# Reviewing a minibinder for a bacterial DUF559 protein

A tryptophan sits on one helix of the target, a bacterial DUF559 domain-containing protein, in a site that mixes hydrophobic side chains with many lysines and arginines. The starting binder is a helical protein of 91 residues.

Target sequence: MVYKFHTSAFRSSLMQKIKSEKTKPEIILRNALRKANIRFKGYGHPLPGKPDIVLLKKKLVVFIDGEFWHGYKWKNKKNRIKAHRGYWIPKIERTIKRDKQNNLKLRRLGWQVLRFWGQEIKGDLQKCIKKIKTI

Starting binder: SVEEETEAVITTLADMILAGADLDDLMDYLRRKFREKGLSAEDAERVVEDMESDLILAIFLINEGNEEGDDKELEATLERMYDKVFEAMSQ

Modelled complex:
Amino acid sequence: MVYKFHTSAFRSSLMQKIKSEKTKPEIILRNALRKANIRFKGYGHPLPGKPDIVLLKKKLVVFIDGEFWHGYKWKNKKNRIKAHRGYWIPKIERTIKRDKQNNLKLRRLGWQVLRFWGQEIKGDLQKCIKKIKTI
Amino acid sequence: SVEEETEAVITTLADMILAGADLDDLMDYLRRKFREKGLSAEDAERVVEDMESDLILAIFLINEGNEEGDDKELEATLERMYDKVFEAMSQ
Repeated sequence: MVYKFHTSAFRSSLMQKIKSEKTKPEIILRNALRKANIRFKGYGHPLPGKPDIVLLKKKLVVFIDGEFWHGYKWKNKKNRIKAHRGYWIPKIERTIKRDKQNNLKLRRLGWQVLRFWGQEIKGDLQKCIKKIKTI
Repeated sequence: SVEEETEAVITTLADMILAGADLDDLMDYLRRKFREKGLSAEDAERVVEDMESDLILAIFLINEGNEEGDDKELEATLERMYDKVFEAMSQ
């Protein structure tokens, strides 16, 4: 009884903690761009892939991605997933393929494409800003 | 209690993921915790290897899960992790 009740209350509390403490790197980057007086749009609907940041004057789009979506670590991790492989592997690989296709579509439309890891935004924000400024 | 110790481990794993820890960081943490609890190196490694898939999914769901149904998948993943840690900590 106590185990089951405690686990249920713990589960709810943990899920709420994760949702409330999940850092939103796009908000971090947007605030830094505002402080640097760089004009942008907050997201790029209807552009392919719905970029997180659109800089119209530079014709640049910025995506903020998790490390698992960009292939290199995925090849090393793919064989390590044991649970629900029929669900997870196609979902992850579809996202990687979709990102490549969206990069190509955006470049064909004349956009420059820049992708940052969420960890880069959280850990080295000024380097990310410098890279945007340099383009 | 074992329940409190298990909750602390699962919370620490979530905190590590939120802070950017990778899979190897999580597995090393668990190896250390299980050895501290008294599991042999062989038993600790066996539990950690059994959890590897769940850890990969947790990293993915916490960092990138924002689609319909991902919250339920994260809850299920955390539940499997909890059950495995609880069992190991009960030895």

All structures here are computed, and each outcome rests on a predicted interface rather than a measured affinity. Every swap is made in the binder and judged against the running best, initially the starting design.

## I59Q

Binder I59, on helix 3, has no consistent target partner. Glutamine is predicted to be harmless but brings no gain, so the starting design stays. Q59 only grazes target E67, probably too lightly to matter.

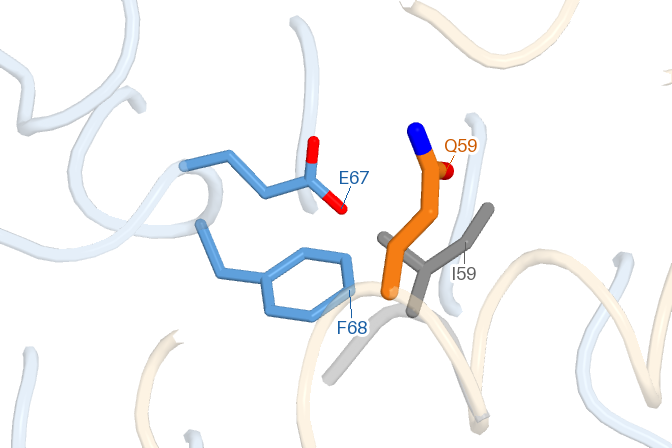
I59Q beside target E67 and F68, with the old side chain gray, the new one orange and target residues blue. Here and below, any dashes link polar atoms that lie close in one sampled model; the discussion ignores those that don't recur across predictions.

## L18D/L61F

Binder L18, on helix 1, rests against target E21 and K22, while L61, on helix 3, brushes target K22 and W88. The pair scores below the running best and is dropped. The binder cannot be placed reliably. Aspartate may repel target E21, or phenylalanine may crowd W88, but the effects cannot be separated.

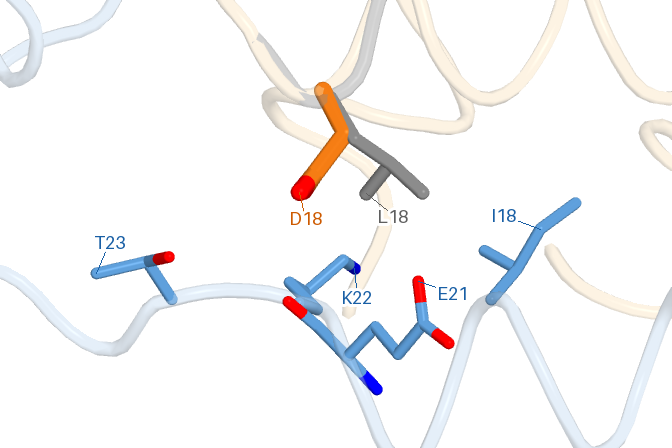
L18D laid onto the earlier pose, with target I18, E21, K22 and T23.

## E52R

On helix 3, binder E52 lies against target R80 and forms a salt bridge with it. Arginine is disfavored by the calculation and is not kept. No dependable binding geometry emerges, plausibly because an attractive pair becomes two positive charges.

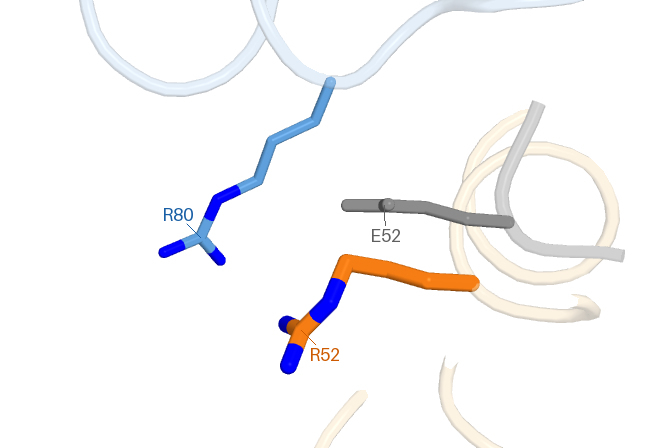
E52R beside target R80.

## R80M

The binder's own R80, on helix 4, just reaches target A83. Methionine scores about level with the running best, which stands. M80 has no lasting target contact, suggesting that this position contributes little.

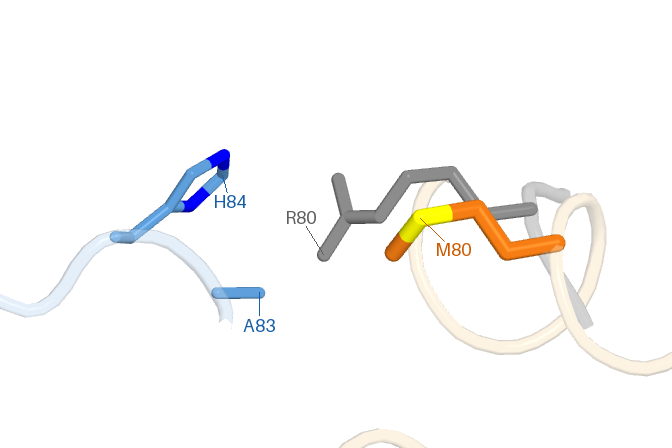
Binder R80M near target A83 and H84.

## L61V

Binder L61 makes only glancing contact with target K22 and W88. With valine there, the design scores far above the running best and replaces it.

V61 settles against target W88, while binder L57 gains contact with target I81 and binder F60 with target T95. The shorter, branched side chain may let helix 3 seat more closely. Binder D15 loses a like-charge encounter with target E21, although binder E64 acquires one with target D99.

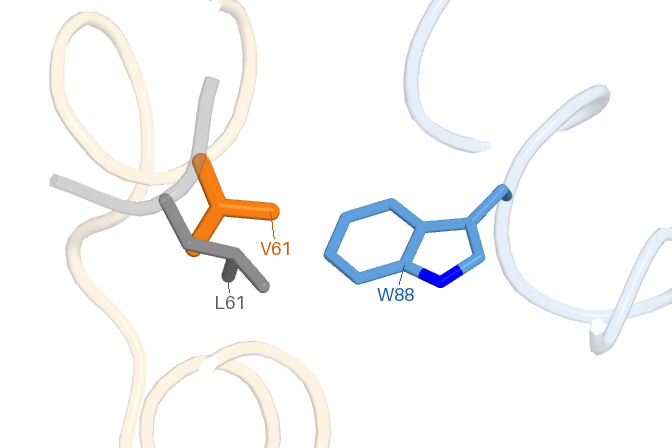
L61V beside target W88.

## V61L/G69D

Binder V61 leans on target W88, and the binder's loop residue G69 skims target Y87. Together the swaps are predicted to be very harmful, so V61 and G69 stay.

Both new side chains keep those partners, but binder L57 leaves target I81 and binder S53 loses its hydrogen bond to the target K82 backbone. Given the L61V result, restoring leucine probably explains much of the loss, though D69 may contribute.

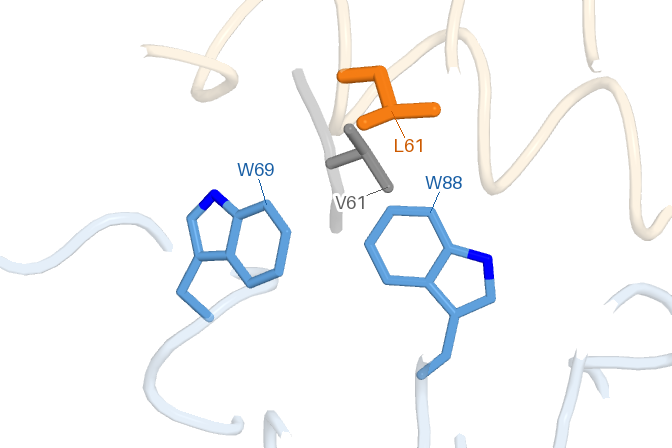
V61L with target W69 and W88.

## D70Q

Binder D70, on helix 4, hydrogen-bonds to target Y87 and forms a salt bridge with target K91. The calculation strongly disfavors glutamine, and D70 is retained.

Q70 finds no stable partner, the binder shifts, and the salt bridge from binder E52 to target R80 disappears. The short, charged aspartate seems to position the binder in a way the longer, neutral amide cannot.

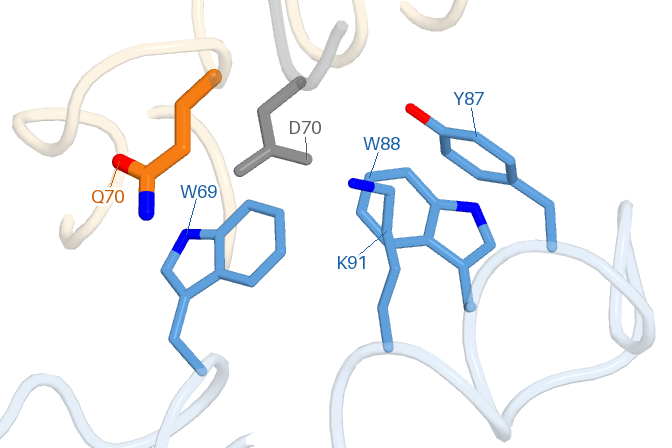
D70Q with target W69, Y87, W88 and K91.

## I59Q/E64N

Binder I59 now touches target F68. Further along helix 3, E64 contacts target G66 and T95 but lies near the target's acidic D99. The pair is predicted to be helpful and joins V61 in the running best.

Q59 hydrogen-bonds to target K77 and N64 to target W69, while binder E67 gains a salt bridge with target R98. Some contacts go, including a hydrogen bond from binder D70 to target Y87. New polar bonds and less repulsion probably outweigh these losses. I59Q alone changed little, but that design had L61, so neither swap can take sole credit.

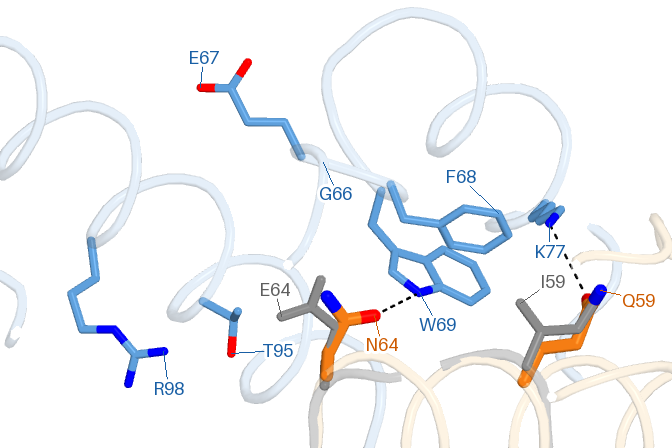
I59Q/E64N with target G66, E67, F68, W69, K77, T95 and R98.

## D22E

D22 lies in a binder loop, without a regular target contact. Glutamate is predicted to be tolerated, with no advantage, and is not adopted. The longer acid reaches target K73, but this salt bridge may be too exposed to add much.

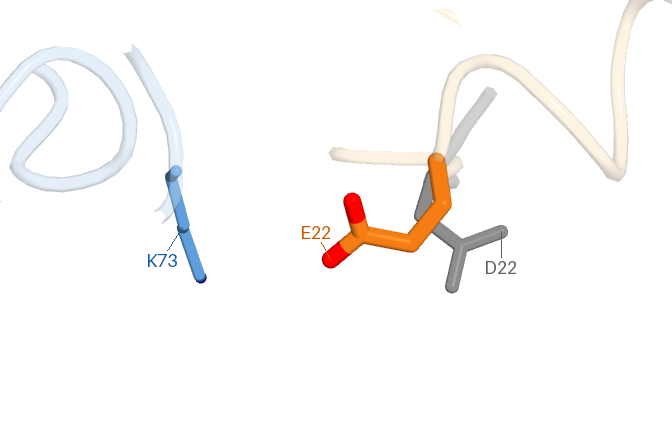
D22E beside target K73.

## G20H/Q59Y

Binder G20, in a loop, lightly touches target Q119, and binder Q59 hydrogen-bonds to target K77. This design scores far below the running best and is set aside. Its placement is uncertain. Histidine could strain a loop suited to glycine, or tyrosine could be too bulky near target K77; either or both may be responsible.

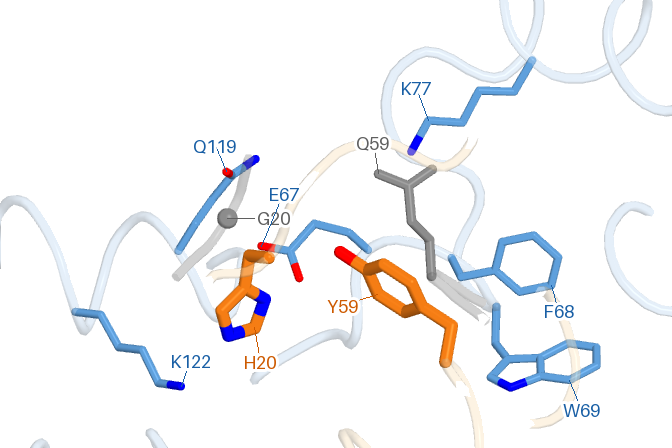
G20H/Q59Y with target E67, F68, W69, K77, Q119 and K122.

## F60D

Binder F60, on helix 3, nestles among target W69, W88, K91, I92 and T95. Aspartate is predicted to be severely damaging, so F60 remains. The model finds no convincing arrangement, probably because a small charged group cannot replace a ring in this largely hydrophobic pocket.

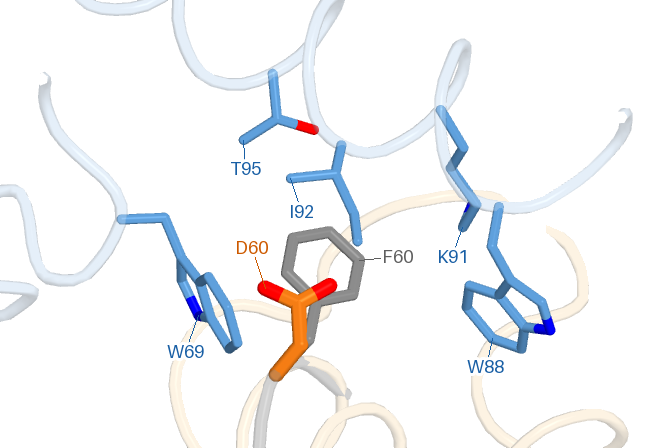
F60D laid onto the earlier pose, with target W69, W88, K91, I92 and T95.

## E79Q

On helix 4, binder E79 touches target F5 and H6 and hydrogen-bonds to the histidine. Glutamine scores about the same, leaving the running best unchanged. Q79 bonds to target R11 instead, while binder Q59 loses its bond to target K77. The altered polar contacts may roughly balance.

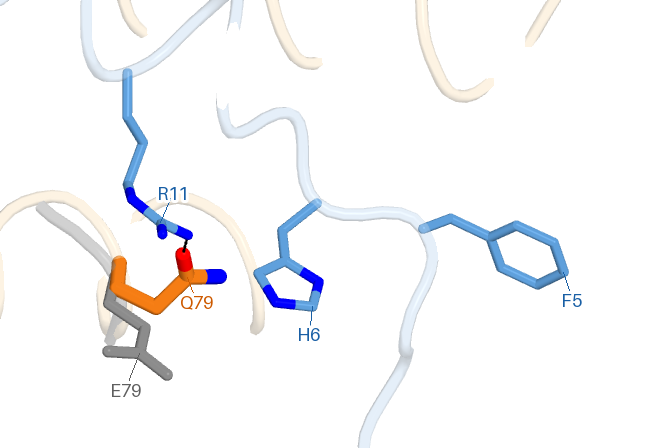
E79Q with target F5, H6 and R11.

## E49H

Binder E49, on helix 3, makes no persistent contact with the target. The calculation neither favors nor disfavors histidine, and E49 stays. Although binder I56 gains contact with target K77, H49 itself has no partner, which likely explains the indifference.

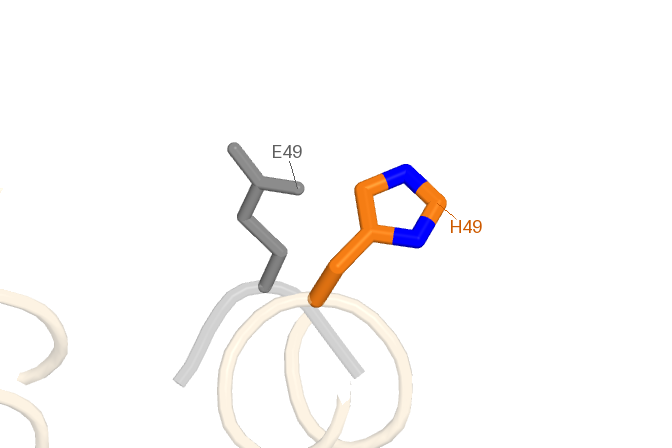
E49H, with no target residue close enough to draw.

## L57I

Binder L57, on helix 3, sits against target I81 and W88. Isoleucine is predicted to be advantageous and is carried forward.

I57 keeps target W88 but gives up I81, and binder I56 gains target K77. As at position 61, branching near the backbone may improve the fit of the helix. The contacts alone do not explain the gain, since the same I56 contact appeared with E49H.

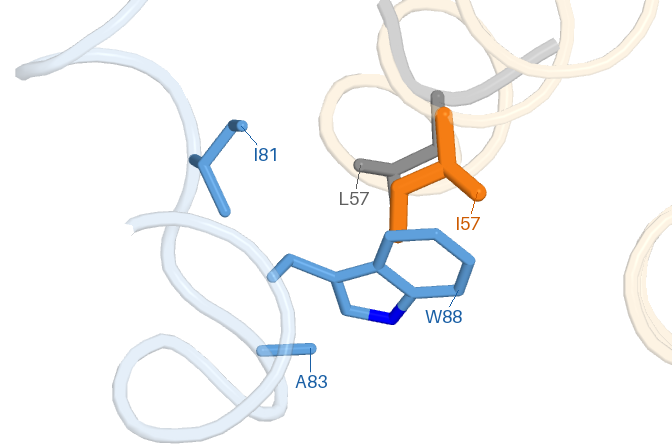
L57I with target I81, A83 and W88.

## F60M

In the running best, binder F60 contacts target F68, W88, K91, I92 and T95. Methionine scores far below phenylalanine and is discarded.

M60 retains target F68, W88 and I92 but loses K91 and T95, and binder I62 loses a backbone hydrogen bond to target K22. Hydrophobicity alone appears insufficient: the pocket probably needs the ring's breadth and rigidity.

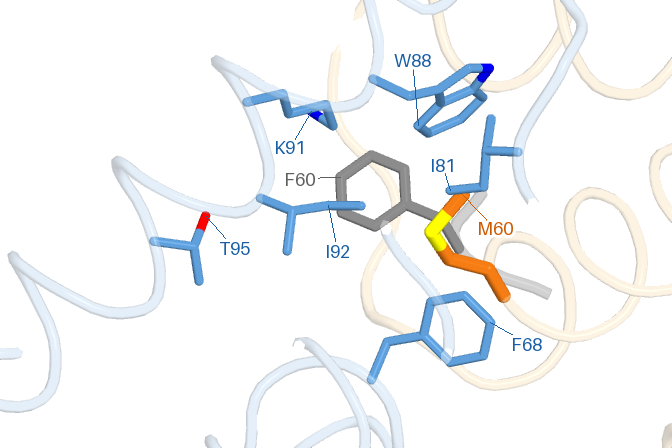
F60M with target F68, I81, W88, K91, I92 and T95.

## E79D

Binder E79 has no settled target partner in the current model. Aspartate is predicted to be harmless, though no better, and is not taken up. D79 forms a salt bridge with target R11, perhaps offset as binder I56 and N63 lose their packing against target F68 and G66, respectively.

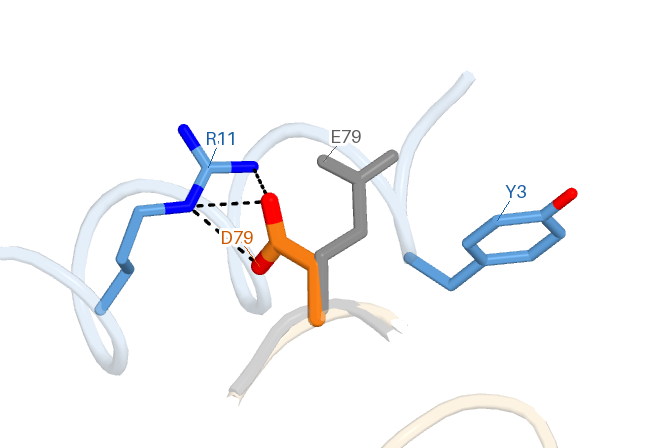
E79D with target Y3 and R11.

## E52K

Binder E52 still holds its salt bridge with target R80. Lysine is predicted to be highly damaging, and glutamate is kept.

K52 still touches target R80, but the salt bridge is gone, and helix 3 loses some packing around target G66 and F68. Together with E52R, this suggests that a positive charge is poorly suited to facing the arginine.

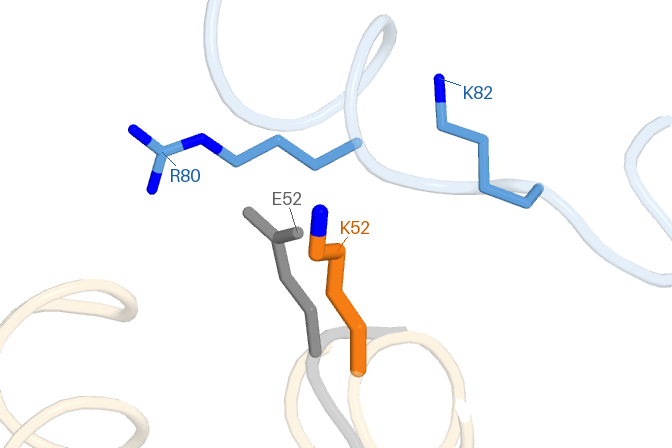
E52K with target R80 and K82.

## What this target wants from a binder

The best design overall carries L57I/I59Q/L61V/E64N and scores far above the start, with a confidently predicted interface.

Final binder: SVEEETEAVITTLADMILAGADLDDLMDYLRRKFREKGLSAEDAERVVEDMESDLIIAQFVINNGNEEGDDKELEATLERMYDKVFEAMSQ

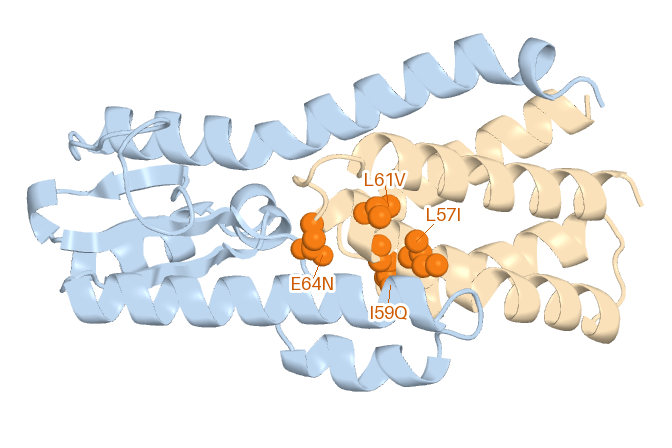
The final complex, with the target pale blue, the binder pale orange and side chains that differ from the start as orange spheres.

The predictions favor a close hydrophobic fit between binder helix 3 and target W88: phenylalanine at position 60, flanked by the β-branched I57 and V61. They also favor the amides Q59 and N64 as a pair, bonding to target K77 and W69.

Acids are preferred at binder positions 52 and 70, opposite target R80 and K91. Helices 1 and 4 also cover target F10, L14, M15 and I18 with mostly hydrophobic side chains, although these designs hardly test that patch. Binder positions 22, 49, 79 and 80 tolerate the swaps tried, and new salt bridges from 22 or 79 bring no predicted benefit.

The calculations argue against a positive charge at 52, glutamine at 70, losing the ring at 60 and returning to leucine at 61. They also disfavor L18D/L61F and G20H/Q59Y, each tested only as a pair.